Biochemist: The site on this antibiotic biosynthesis monooxygenase poses a mixed chemical problem: a strand edge with backbone groups to satisfy, beside a helical surface where leucines lie among charged residues. A minibinder of 74 residues has to accommodate both.

The target sequence is: MIVRSWRGVITAARALEYLDYLLETAVKDYLAVVGNRGVQICQRTFGDKTEFLVLSFWESYDAIRAFAGDDCERAVYYSKDAEFLLEREEKVLHYVVEFELL

The starting binder is: QNANKVKIAVKEGKLIFLQLEFPTDGKDIEALKAVYEELKELLKEARKNGVKDAVKVVRRLMKIIKDLIKKASQ

Predicted complex (target, then binder):
Amino acid sequence: MIVRSWRGVITAARALEYLDYLLETAVKDYLAVVGNRGVQICQRTFGDKTEFLVLSFWESYDAIRAFAGDDCERAVYYSKDAEFLLEREEKVLHYVVEFELL
Amino acid sequence: QNANKVKIAVKEGKLIFLQLEFPTDGKDIEALKAVYEELKELLKEARKNGVKDAVKVVRRLMKIIKDLIKKASQ
């Protein structure tokens, strides 16, 4: 199982609004892909900023490429992300899950 | 087998964690229905406790899952 990690920083006052946008865009698209196993969305707030960490879970790199395209290390952005994000990462990291206890 | 498919954590009235676990792709209707029923229970709890952020998020997820169930039924 492979974890795709994405990180973004927004103004804290807009955290719920952006979470709703993430659900309608990225999460909706994840759930529609054969081989997606789920998603975790974590957030932490520091001062007037909120950092989102979005961890998506995948059976294979083929499944990730079905979402992100052939260059799957590129971050996938939606049309309104630029209105929310204070920081945007061009690349994302992938991790192989070696052990899981939930 | 015994884990919840949906987990939400709220701290000081704010949603701080959301987990959605899918055992298969978005075409397993029985799995989708199970997730939807969990979301219905979470919605009731969020409303009872007055957690507005959780209510909004759970309603959005319910709409997404309902659309997936409809699509998988075609």

Structural biologist: The structures here are computed, so every effect on binding is a prediction, not a measurement. The binder's second strand pairs with target R37 to Q43, and its second helix lies across target L16 to L31. Each mutant is compared with the parent sequence, meaning the best design so far.

Biochemist: Which way does predicted affinity move with F22Y?

Structural biologist: Nowhere much, so the parent stays. At the end of the binder's strand, both rings rest on target L31, and the backbone pairs with target R37. Tyrosine adds a hydrogen bond to the L31 backbone, but other contacts with R37 are lost, including one from binder P23. The changes may cancel.

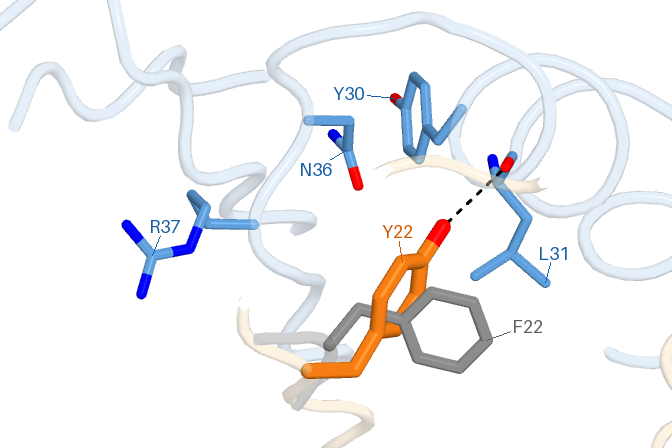
F22Y near target Y30, L31, N36 and R37, with the old side chain gray, the new one orange and the target's residues blue. Here and below, any dashes link polar atoms that lie close in one sampled model; only those that persist from model to model count as bonds in the text.

Biochemist: True or false: L15A/F17Y/L61N changes predicted binding very little.

Structural biologist: False; it deteriorates sharply, and no reliable bound structure emerges. In the parent, strand residue L15 touches target L19, its neighbor F17 covers target Q40 and C42, and helix residue L61 meets target L23. Each substitution shrinks a hydrophobic side chain or adds polarity, but their effects cannot be separated.

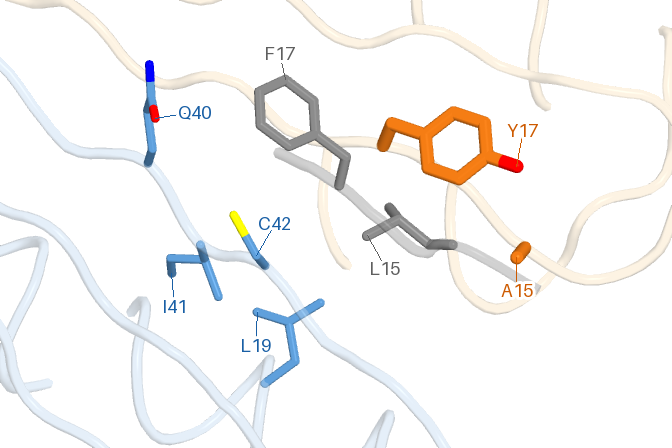
F17Y and L15A, laid onto the earlier design's pose, near target L19, Q40, I41 and C42.

Biochemist: Does L15S alone make this a weaker binder?

Structural biologist: Yes, it is predicted to be weaker, and its placement is uncertain. Serine could still make leucine's backbone hydrogen bond to target Q43, but a small polar side chain is probably a poor partner for target L19.

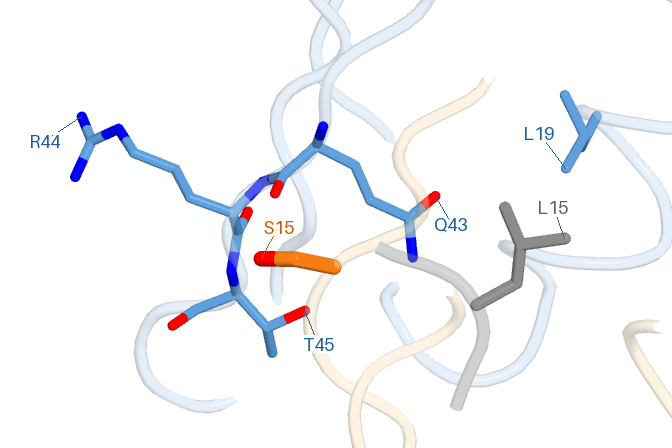
L15S, laid onto the earlier design's pose, near target L19, Q43, R44 and T45.

Biochemist: Does R60K strengthen binding?

Structural biologist: No, modeled binding stays about the same, and the parent keeps arginine. From the binder's helix, either residue forms salt bridges with target D20 and E24 and leans on target L23, although binder K56 loses touch with D20 in the mutant. A positive charge on a long stem seems sufficient.

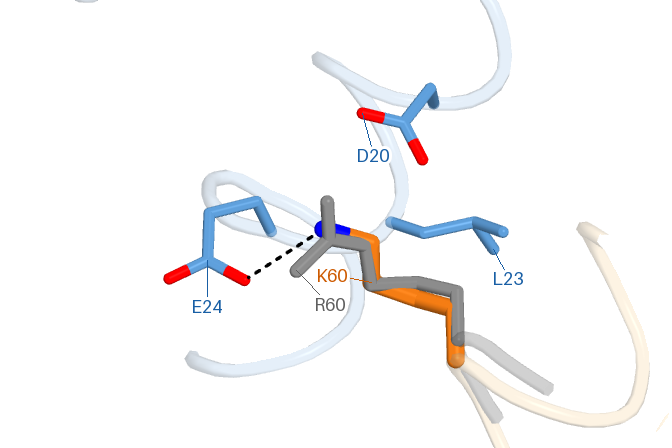
R60K beside target D20, L23 and E24.

Biochemist: Does L15H weaken binding?

Structural biologist: Yes, greatly, according to the prediction, which yields no dependable complex. Histidine puts a flat, polar ring where leucine meets target L19. Taken with serine, this suggests that the position prefers a nonpolar side chain.

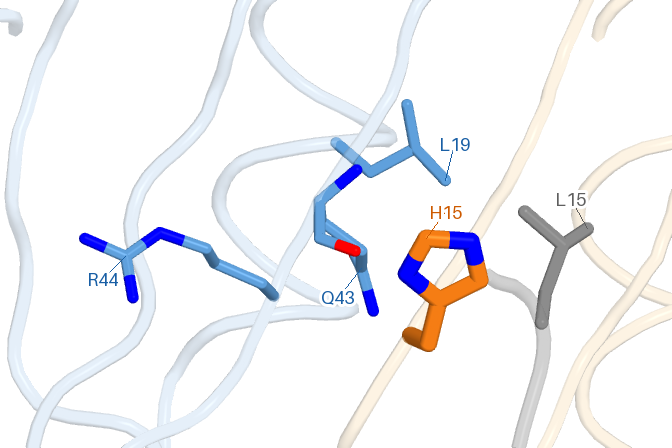
L15H, laid onto the earlier design's pose, near target L19, Q43 and R44.

Biochemist: Tell me whether I64F leaves binding better or worse than the parent sequence.

Structural biologist: Worse, as computed. Isoleucine on the binder's helix fits against target L23 and K28. A rigid phenyl ring may be too bulky between the helices, though the mutant's position is too uncertain to show that.

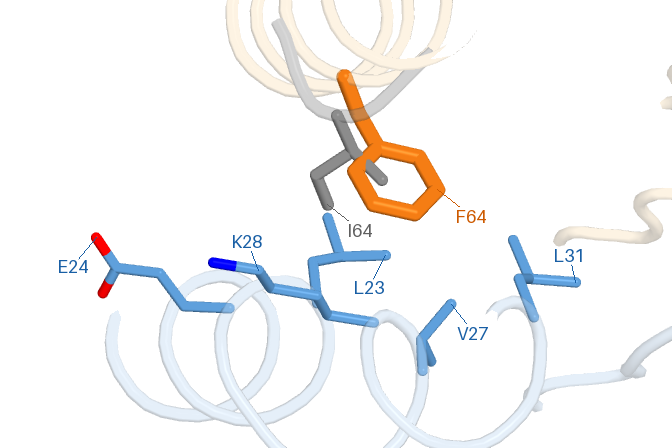
I64F among target L23, E24, V27, K28 and L31.

Biochemist: In which direction does L18R/Q19N/R60K move the affinity?

Structural biologist: Steeply downward in the prediction, with no trustworthy binding arrangement. In the parent's strand, L18 lies against target I41 and pairs with its backbone, while Q19 hydrogen-bonds to target Q40. Arginine brings charge to a greasy spot, and asparagine shortens the reach toward Q40. R60K is tolerated alone, so suspicion falls on the other substitutions or the combination.

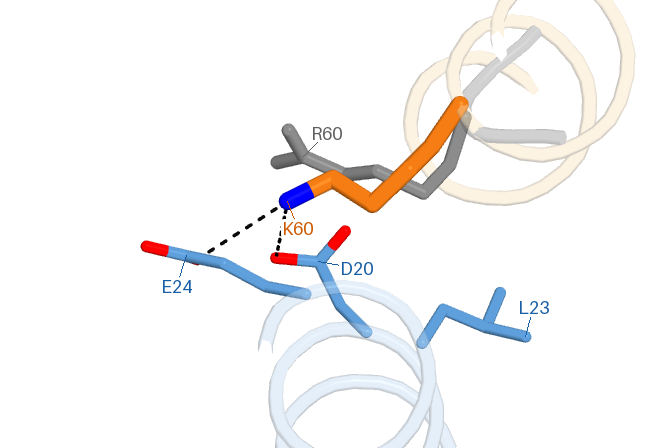
The R60K substitution of this mutant, with target D20, L23 and E24.

Biochemist: True or false: L15V makes little difference to binding.

Structural biologist: False; predicted binding improves, and this becomes the parent sequence. Valine keeps both the contact with target L19 and the backbone bond to target Q43. It is nonpolar, and its branching near the backbone suits a strand, which may explain the gain. Farther away, binder loop residue T24 picks up target R37 and E59, while P23 loses its bond to R37 and D25 eases away from target V34.

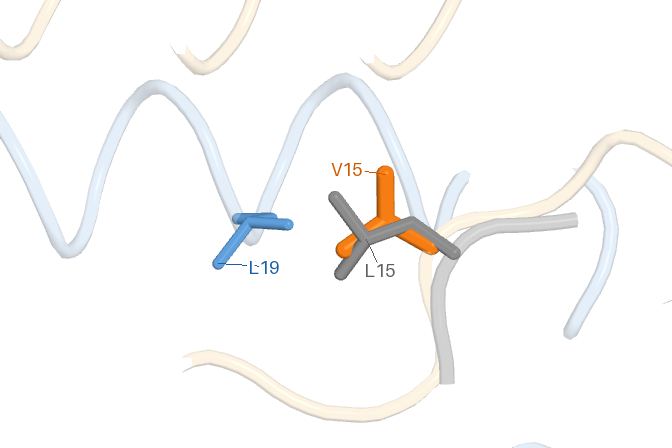
L15V beside target L19.

Biochemist: Is the binder weaker with L20T?

Structural biologist: Yes, far weaker in the model. Leucine reaches from the binder's strand to target L31 and V39. Threonine keeps the backbone pairing with V39 but loses both side-chain contacts, and binder R60 loses its salt bridge to target E24. A taste for strands evidently cannot make up for lost hydrophobic reach.

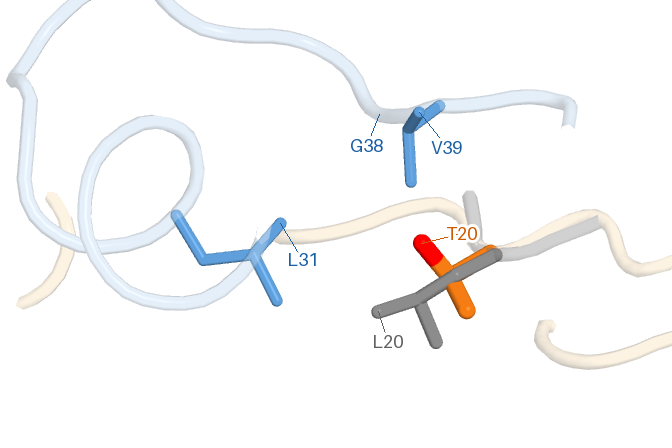
L20T near target L31, G38 and V39.

Biochemist: Does Q19Y/D53M/L68V strengthen binding?

Structural biologist: No, it is expected to be much weaker. Tyrosine still lies against target Q40 but lacks glutamine's hydrogen bond. On the binder's helix, methionine touches target L16 just as aspartate does, and valine keeps target L31 but no longer reaches target A32. Those losses may contribute, but no substitution can be singled out.

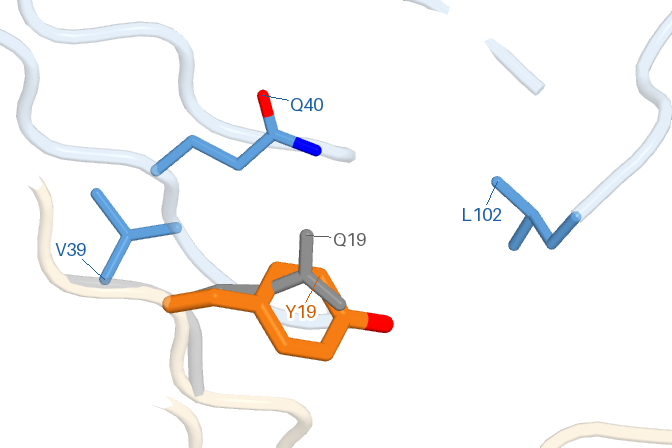
Q19Y near target V39, Q40 and L102.

Biochemist: Does D25P weaken binding?

Structural biologist: No, it strengthens predicted binding and is carried forward. In the binder's loop, aspartate only grazes target V34, whereas proline settles against target E59. Binder T24 gives up target R37 and E59, but P23 regains its bond to R37, and K27 now touches target L31 and hydrogen-bonds to the backbone of target V33. Proline may stiffen the loop usefully, and removing a negative charge near E59 could also help.

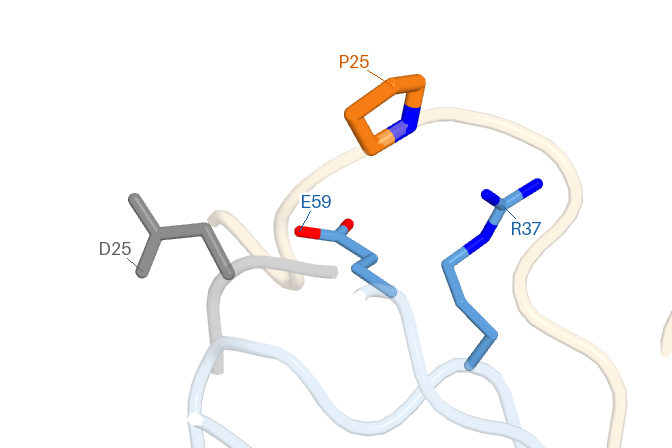
D25P near target R37 and E59, with the old binder laid onto the new pose.

Biochemist: Is G26V better or worse than the parent sequence?

Structural biologist: Worse, by prediction. Glycine scarcely meets target V34, while valine contacts target L31 and N36. However, neighboring binder K27 shifts to V34, losing L31 and its hydrogen bonds to the backbones of target V33 and N36. Valine seems to gain its contacts at the expense of a better loop arrangement.

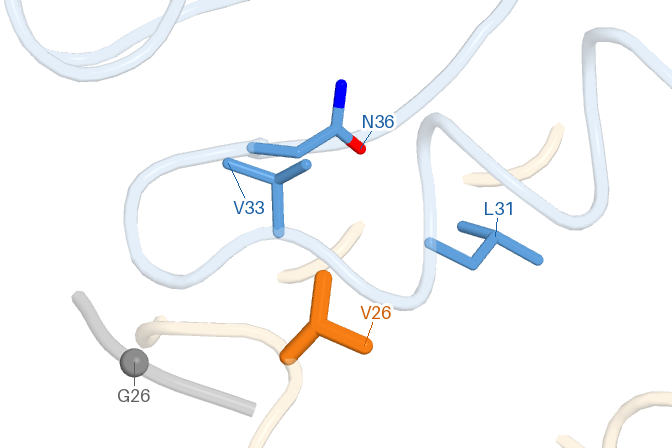
G26V near target L31, V33 and N36, with the old binder laid onto the new pose.

Biochemist: Which way does affinity go with L18W/K27F/D53V?

Structural biologist: Far downward, as modeled. Tryptophan extends beyond leucine's partner, target I41, to target L19, L23, V27 and V39, while binder L20 loses its packing with V39 and binder V57 with L19. Phenylalanine touches target L31 and V34 but cannot supply lysine's hydrogen bonds, and position 53 stays on target L16. Crowding and lost polar bonds are both plausible causes, and neither is isolated.

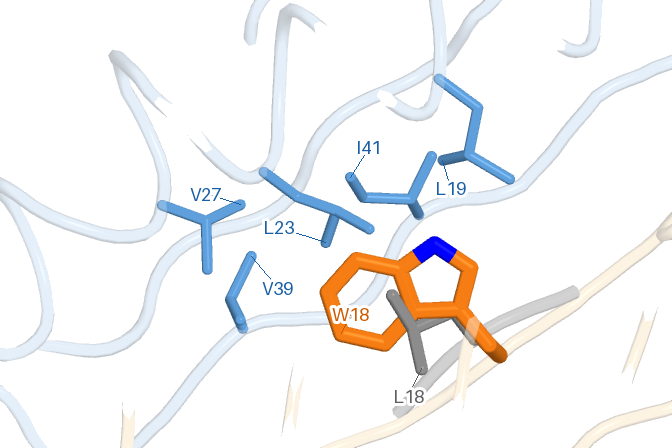
L18W among target L19, L23, V27, V39 and I41.

Biochemist: True or false: D67E hardly changes binding.

Structural biologist: True, in the prediction, so it is not kept. Aspartate on the binder's helix has no consistent partner. The longer glutamate forms a salt bridge with target K28, and binder K27 gains a bond to the backbone of target L31. An ion pair competing with water may simply be worth little.

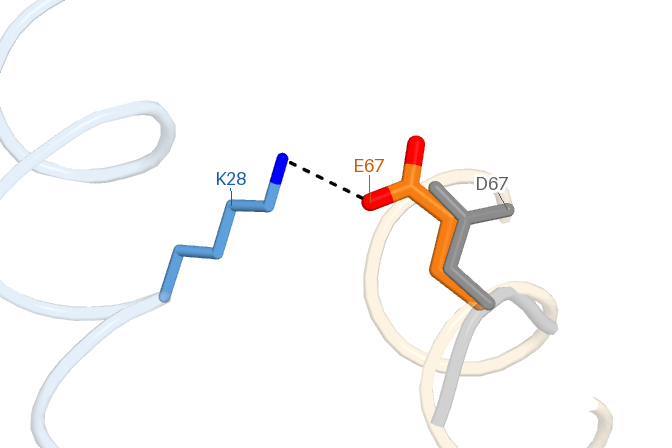
D67E beside target K28.

Biochemist: Does L18V make the binder weaker?

Structural biologist: No, it is predicted to be stronger, and it becomes the parent sequence. Valine preserves the backbone pairing with target I41, while its side chain meets target L19 instead. Binder E21 takes over from Q19 in hydrogen-bonding to target Q40 and also touches target F57, though binder L20 and F22 lose packing with target V39 and R37, respectively. A compact, strand-favoring residue may let the paired strands settle better.

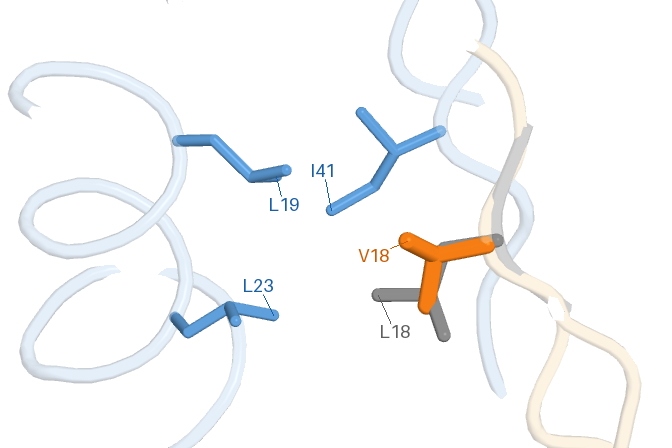
L18V near target L19, L23 and I41.

Biochemist: Does I16V/T24D/G26N strengthen binding?

Structural biologist: Yes, computed binding is stronger, and all three are kept. Position 16 pairs with the backbone of target Q43 as before. In the loop, threonine's faint contact with target R37 disappears with aspartate, and asparagine just brushes target V34. These contacts do not explain the gain. Aspartate and asparagine often suit turns, but no substitution can take the credit alone.

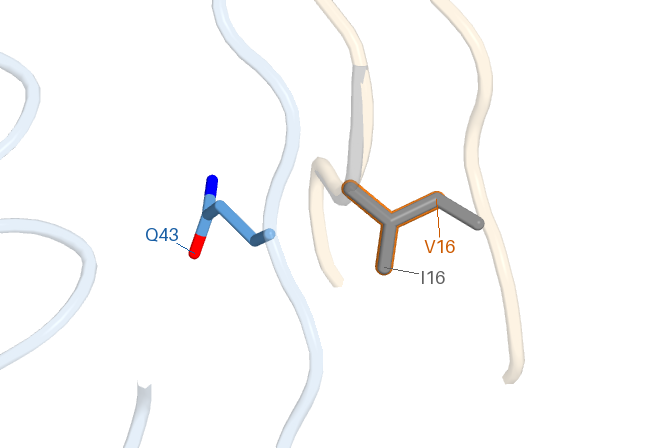
I16V beside target Q43.

Biochemist: Which design comes out best overall?

Structural biologist: That last mutant, which carries L15V/I16V/L18V/T24D/D25P/G26N. It has a confidently modeled interface and is predicted to bind far better than the starting design.

Its sequence is: QNANKVKIAVKEGKVVFVQLEFPDPNKDIEALKAVYEELKELLKEARKNGVKDAVKVVRRLMKIIKDLIKKASQ

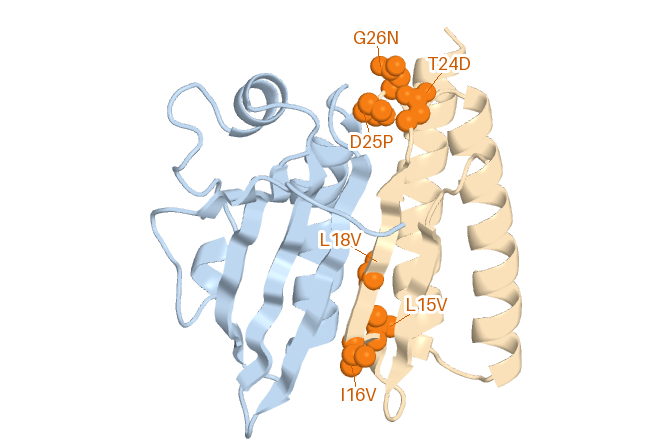
The whole final complex, with the target pale blue, the binder pale orange and the side chains that differ from the start as orange spheres.

Biochemist: So what does this target want from a binder?

Structural biologist: The predictions favor a strand whose positions 16, 18, 20 and 22 pair with the backbones of target Q43, I41, V39 and R37. They favor compact valines at binder 15 and 18 against target L19, but the longer leucine at 20, which reaches target L31 alongside an aromatic ring at 22. Binder F17, Q19 and E21 cover target Q40. In the loop, they favor proline at 25, with K27 free to bond to the target's backbone.

On the binder's helix, the modeled interface uses aliphatic residues at 57, 61, 64 and 68 along target L19, L23 and L31, plus arginine or lysine at 60 facing target D20 and E24. The predictions argue against serine or histidine at 15, threonine at 20, valine at 26 and phenylalanine at 64. Arginine and tryptophan at 18 are suspect too, though they appear only alongside other substitutions. An extra hydrogen bond or salt bridge does not by itself promise better predicted binding.